Designing a minibinder against a plant Nudix hydrolase domain

The target is a Nudix hydrolase domain-containing protein from flowering plants (Mesangiospermae), possibly one domain of a longer chain.

Target sequence: MCFIWLILLPCICRCIPFRYRDIKDEQKKLVEVLMINSQSGPGLLFPKGGWENDETVEEAAAREAIEEAGVRGDLVKLLGFYDFKSKQPEGMCRAAVFALHVKEELASWPEQSTRQRSWLTVPEAAERSRHPWMQEALVTGFSAWLENWSNGGGCVDRSER

The binder is a helical minibinder of 63 residues.

Starting design: EKSLAQQYQEKQLAVLKKMTPEQLKEFLALNPVEDANAMKNFKGYDEFWPAAKKFMDAILAED

Predicted starting complex, target first:
């Protein structure tokens, strides 16, 4: 069943790089996501990449985060698959979207001259996303997952572990 | 002049036509959501991959 997707629909990798920032006078942290500019129209994009023959899907996603957005980190969740229509004739495609917890931001990176990166809150990123499916990935995928991951479903502060 | 999607689909079909029923069963049982890396163990991967990569690269060039 899942291989039918790979044969019928090509699958590309995308990631949502994210970081936490401290909020003054609060124990809560603000989450920000990293988006890059589009070169062909308005709006912002997730970093993206395909597989090379000699790498795992995780290696590919991590490599593309470095190459397009200049960040390194840990892939912490496969958020899901999002179908979209490419400009290629008859080109329906599927994006596998990962959450990438950023541990390092590079001062220079391979695509820096053509890709500007921006750290945004999730609402800002969703508003500025180039494609409707990216808004879905940010809100119903990433934000929903992160609340449960960071809060433990309301049990995060249960001190008895 | 065939589109990249047609080239990809034709290569997929050619690989499927060569499969035994057991190979097809193994192929359909793979789960790329949880085991995307297992795709490399699929017989026919080497025939299939160049067309997939070419189509994928064209899609990746789009914003």

The site includes the target's hydrophobic N-terminal stretch, the segment from K48 to E58, strands carrying F81, F84 and F98, and the loop from S86 to G91. All structures and binding outcomes here are computed, and none is measured. Each mutant is made from, and compared with, the best design so far. Edits always refer to the binder.

1. Y8R, Q12M and W49Y together are predicted to destabilize the complex. Originally, binder Y8 rests on target P10, Q12 hydrogen-bonds to the backbone of target I7 and L8, and W49 lies against target W51, E52 and N53. The mutant cannot be placed reliably, so its contacts are unknown. The starting design stays.

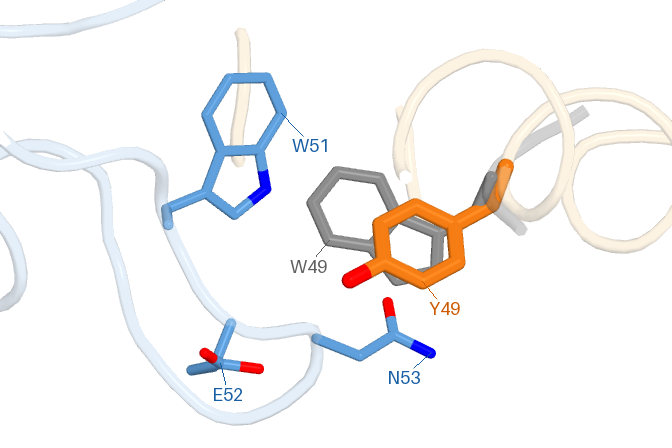
W49Y beside target W51, E52 and N53, with the old side chain gray, the new one orange and target residues blue. Here and below, any dashes link polar atoms that lie close in one sampled model; some don't hold up in repeat predictions, and the text doesn't count them.

2. D35R with A58K is expected to enhance affinity greatly. Binder D35 has no lasting contact, while R35 sits near target R94, a normally unfavorable pairing of like charges. K58 lies on target Q88, as alanine did. Binder P32 gains packing on target R94, and V33 on target V57, but the contacts do not readily explain so large a gain. Both edits are carried forward.

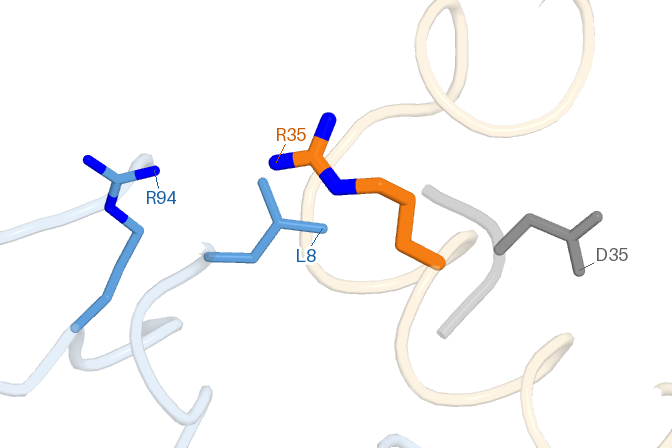
D35R with target L8 and R94, the old binder overlaid on the new pose.

3. With P32F and M56W, the modelled interaction gets weaker. In helix 3, phenylalanine keeps proline's contacts with target F81 and R94 and adds L8, L9 and C11. In helix 4, tryptophan keeps target P10 and W51 but loses I12. Touching more residues need not mean fitting better, and both edits are dropped.

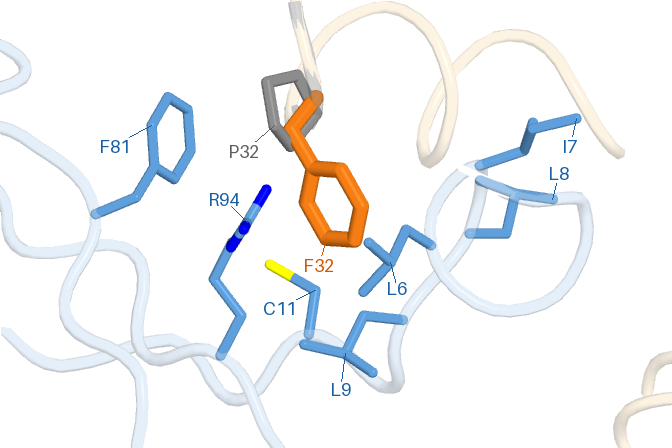
P32F with target L6, I7, L8, L9, C11, F81 and R94.

4. V33I with W49Y is predicted to be very damaging. Binder V33 sits among target V57, L78, F81 and F98; isoleucine trades L78 for A96. Y49 adds hydrogen bonds to target E52 and the N53 backbone. The hydrophobic patch may fit valine closely, but either edit could be responsible, and neither is kept.

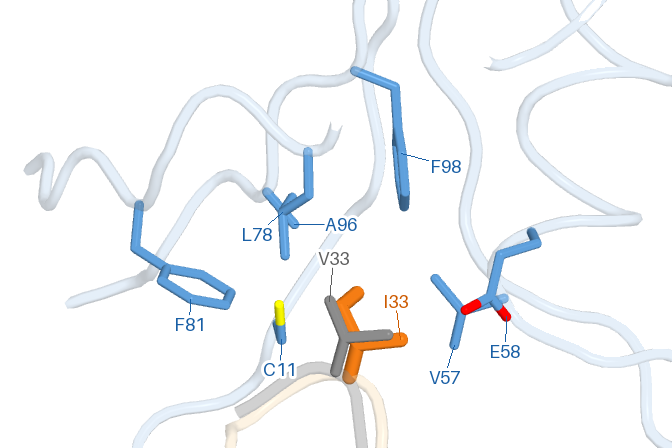
V33I among target V57, L78, F81, A96 and F98.

5. K17A, V33T and Y45E are expected to reduce affinity sharply. Binder position 17 has no regular partner before or after, and E45 loses tyrosine's faint touch on target N53. Threonine is shaped like valine but brings a hydroxyl to a nonpolar patch, and it loses target L78 and F98. That is a plausible cause, and the mutant is discarded.

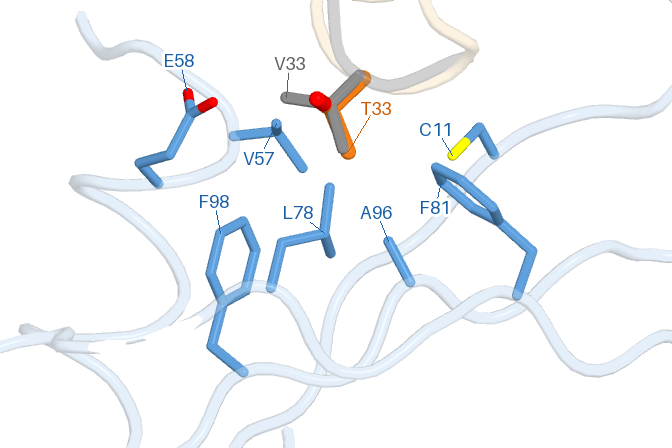
V33T among target V57, L78, F81 and F98.

6. The modelled interaction gets much weaker with K53Y, M56I and D63Y. The binder's terminal D63 forms salt bridges with target K48 and R115 and hydrogen-bonds to S38. Neutral tyrosine gives these up and lies against target F84, S86 and H131. Y53 loses lysine's salt bridge to target E52, I56 retains only target W51, and the pose shifts. None is kept.

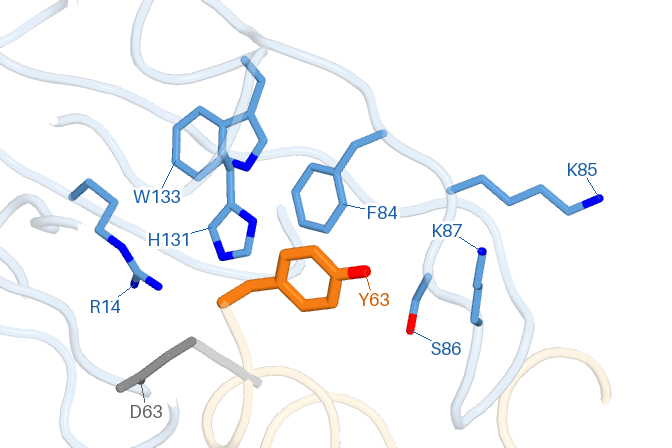
D63Y with target R14, F84, S86 and H131, the old binder overlaid on the new pose.

7. Y8G with I59L is predicted to be tolerated, with little change. Glycine loses tyrosine's packing on target P10 and its hydrogen bond to the L8 backbone. Leucine keeps target I12 and C93, exchanging F84 and S86 for C11. Neither original side chain seems essential, but without a gain the best design so far stands.

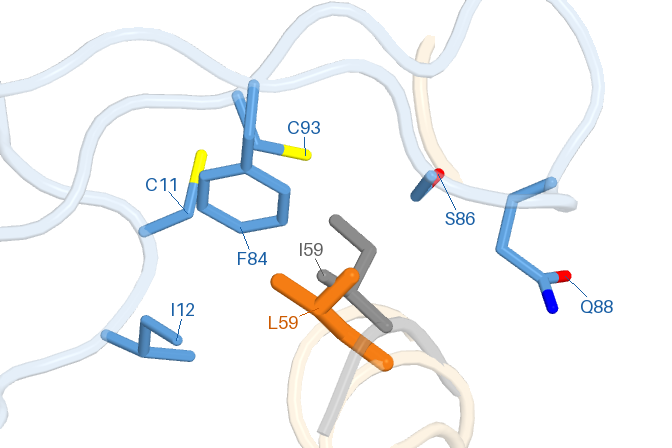
I59L with target C11, I12, F84, S86 and C93.

8. Q9L and E62Q are predicted to destabilize the complex. In helix 1, leucine finds target W5 where glutamine had no stable partner. Binder E62 packs on target S86 and K87 and hydrogen-bonds to the K87 backbone and Q88; glutamine bonds to S86 and the Q88 backbone instead. Losing the charge may unsettle this loop contact. Both edits are dropped.

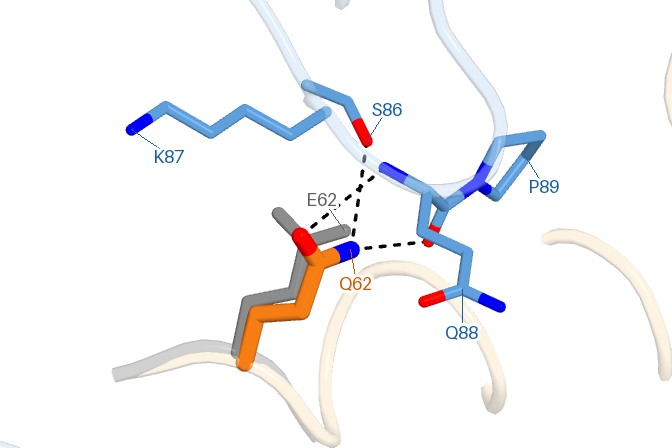
E62Q beside target S86, K87, Q88 and P89.

9. L28F with F55Y leaves predicted affinity about the same. Binder F28 reaches target L8, where leucine had no consistent contact. Y55 keeps phenylalanine's packing on target P10 and Q88 but loses G91, so the position appears to accept either ring. The edits are not adopted.

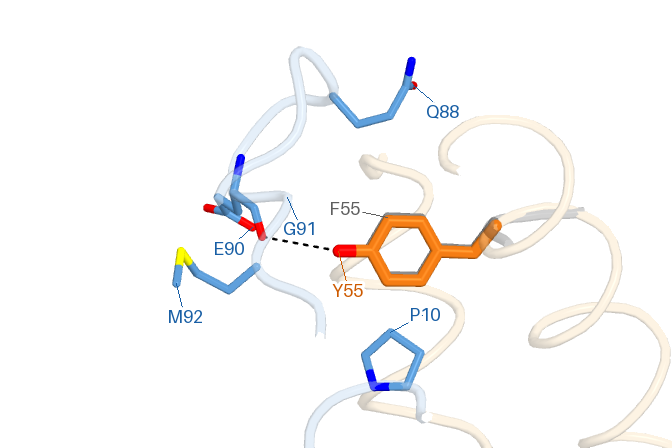
F55Y with target P10, Q88 and G91.

10. L4H and A36G are expected to reduce affinity. Binder L4 only grazes target Q88, and histidine has no lasting contact. A36 rests on target W51, which glycine hardly reaches. Removing the methyl group may cost both packing and stability in helix 3. Neither edit is retained.

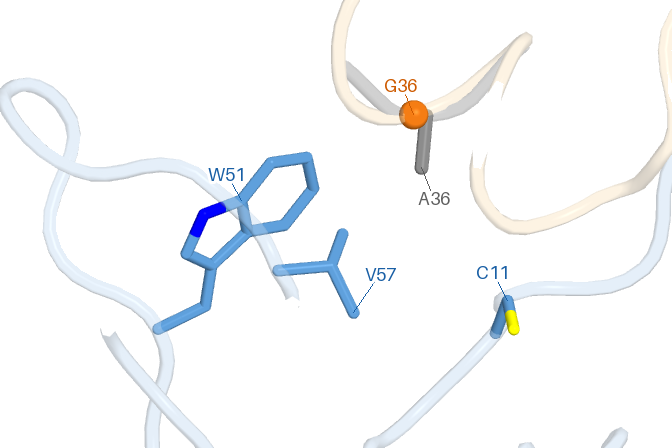
A36G with target C11, W51 and V57.

11. The pair A36S and E62A is predicted to be damaging. Serine still packs on target W51, though it is more polar than alanine. A62 loses glutamate's hydrogen bonds and only brushes target S40 and Q88. As in mutant 8, binder F55 also leaves target Q88 and G91, suggesting that E62 helps seat helix 4. The mutant is set aside.

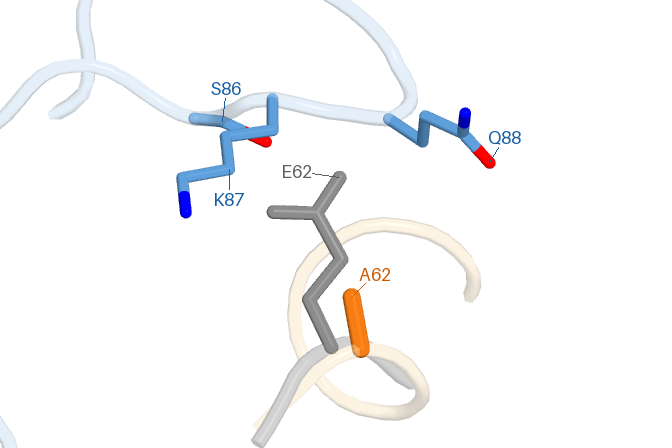
E62A beside target S86, K87 and Q88.

12. K17Q with D63Y is predicted to destabilize the complex severely. Binder position 17 again has no steady partner. Y63 hydrogen-bonds to the backbone of target K85 and K87 but forfeits the salt bridges to K48 and R115. Together with mutant 6, this suggests that these basic surroundings favor an acid. Both edits are dropped.

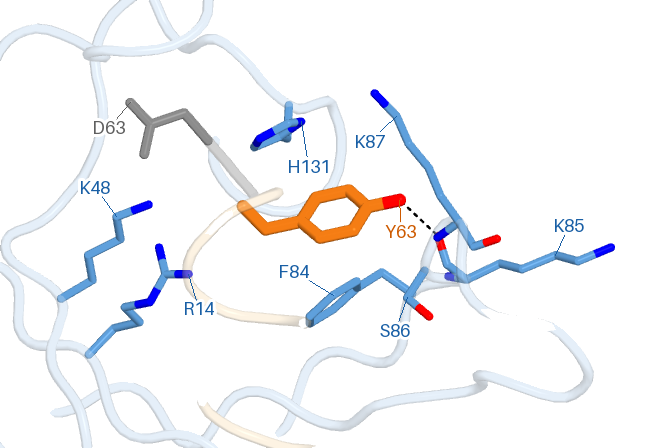
D63Y with target R14, K48, F84, K85, K87 and H131.

13. With A5K and K53Y, the modelled interaction is essentially unchanged. Binder K5 keeps alanine's packing on target E90 and adds hydrogen bonds to E90 and M92. Y53 loses the salt bridge to target E52 and the bond to the W51 backbone. Either these effects cancel or both are small. The best design so far stays.

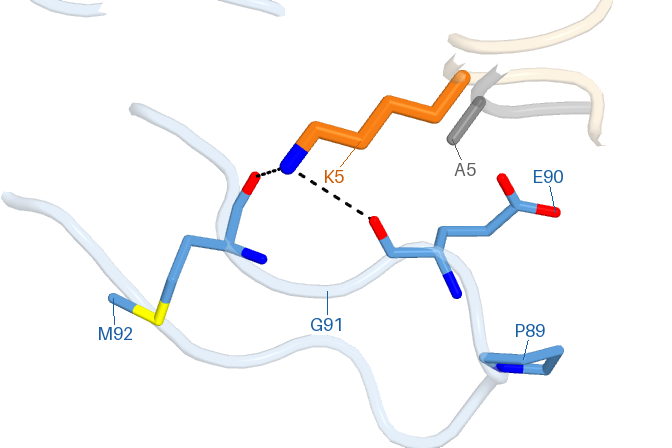
A5K beside target P89, E90, G91 and M92.

14. Affinity is expected to fall with N31E and K53L. Binder E31, in the loop before helix 3, loses asparagine's packing on target F81, and L53 loses lysine's bonds to target W51 and E52. Since mutant 13 tolerates losing K53, the new charge near a hydrophobic patch may matter more. Neither edit is kept.

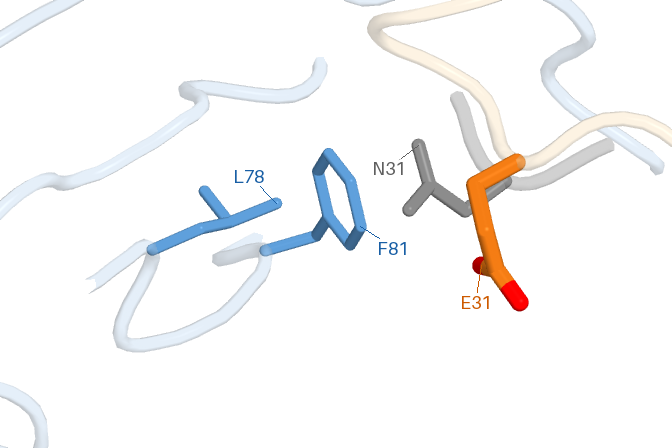
N31E near target L78 and F81.

15. A5K, F55D and E62Y are predicted to be highly damaging. This time binder K5 only skims target E90, G91 and M92. Aspartate replaces the ring that packs on target P10, Q88 and G91 with a short, charged group that makes little contact. Y62 bonds to target K87 but loses S86 and Q88. The helix 4 edits are the likelier causes, and all are discarded.

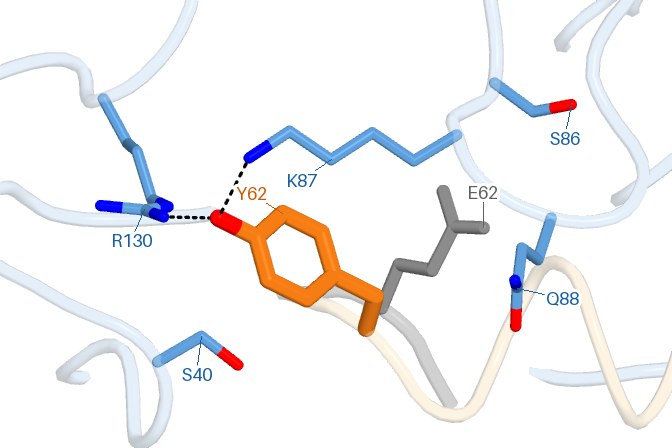
E62Y with target S40, S86, K87 and Q88.

16. Y8I, Y45L and L60A make the modelled interaction far weaker. Binder I8 and L45 lose the contacts of their tyrosines. A60 keeps the backbone hydrogen bond to target K48 and packing on G49, but cannot reach I12 as leucine does. Mutant 7 tolerates losing Y8, so the shortened side chain at 60 is a reasonable suspect. The edits are dropped.

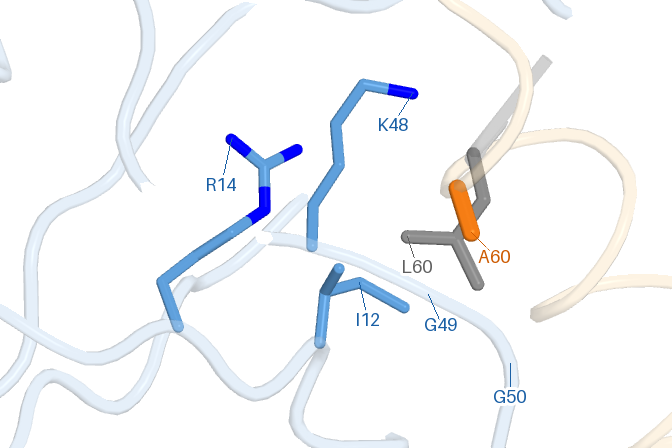
L60A with target I12, K48, G49 and G50.

17. Q9R, A52F and M56R together are predicted to be advantageous. Binder Q9 and A52 have no regular partners, whereas R9 hydrogen-bonds to the backbone of target E90 and M92, and F52 packs on target C11 and W51. R56 exchanges methionine's hydrophobic packing for contact with target G50, a bond to the W51 backbone and a salt bridge to E52. Each could contribute, and all are carried forward.

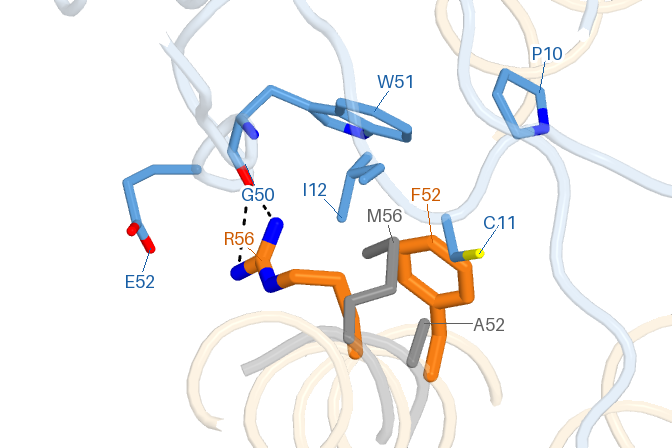
M56R and A52F with target P10, C11, I12, G50, W51 and E52.

18. Y8P, W49D and L60D are expected to reduce affinity drastically. Beforehand, binder Y8 just grazes target L8, W49 covers target W51 to N53, and L60 packs on target I12 and K48 to G50. No reliable pose emerges afterwards. Proline may disrupt helix 1, and aspartates are poor substitutes for large nonpolar side chains. None is kept.

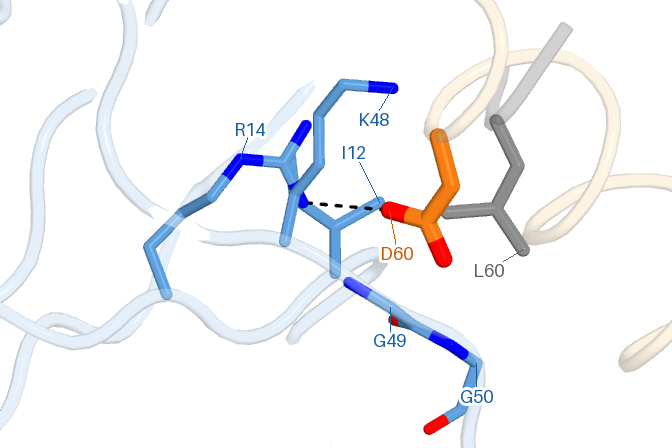
L60D with target I12, R14, K48, G49 and G50.

19. W49F with I59A is predicted to be tolerated, with no clear gain or loss. Phenylalanine preserves tryptophan's packing on target W51, E52 and N53. Alanine loses target I12 and F84 and only brushes S86, Q88 and C93, again suggesting latitude at binder position 59. The best design so far stands.

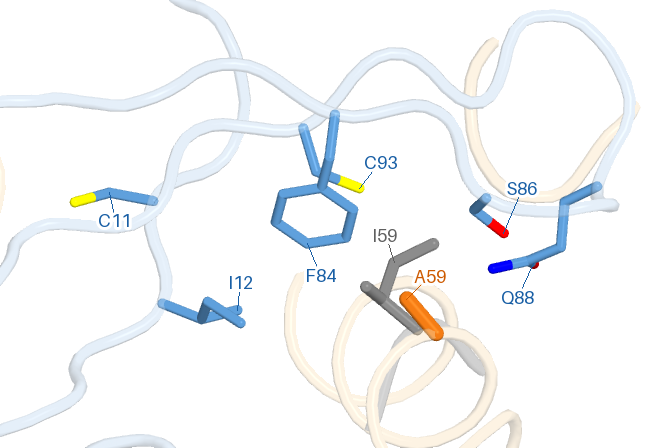
I59A with target I12, F84, S86, Q88 and C93.

The best design overall is mutant 17, carrying Q9R, D35R, A52F, M56R and A58K. It is predicted to bind far better than the start, with a confidently modelled interface.

Final design: EKSLAQQYREKQLAVLKKMTPEQLKEFLALNPVERANAMKNFKGYDEFWPAFKKFRDKILAED

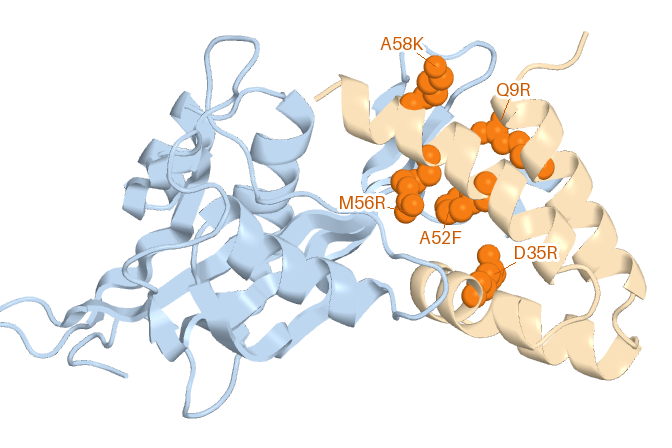
The final complex, with the target pale blue, the binder pale orange and the side chains that differ from the start as orange spheres.

The predictions favor a binder that combines close nonpolar packing with well-placed charges, although no edit is tested alone. In helix 3, they favor valine at 33 against target V57, L78, F81 and F98, and alanine at 36 against target W51. In helix 4, they favor aromatic rings at 49 and 52 beside target W51, another at 55 against Q88, and leucine at 60 against I12. Position 59 is more forgiving.

Among the binder's charged residues, the predictions favor R9 by the target's E90 backbone, R56 opposite target E52, and R35 together with K58; in the final model R35 bonds to the backbone of target L6. They also favor an acidic tail, with E62 on the target loop at S86 and K87, and D63 finally paired with target R130. Changes to avoid, on this computed evidence, are replacing either terminal acid, enlarging V33 or making it polar, shrinking L60, and putting aspartate in place of the large nonpolar residues of helix 4.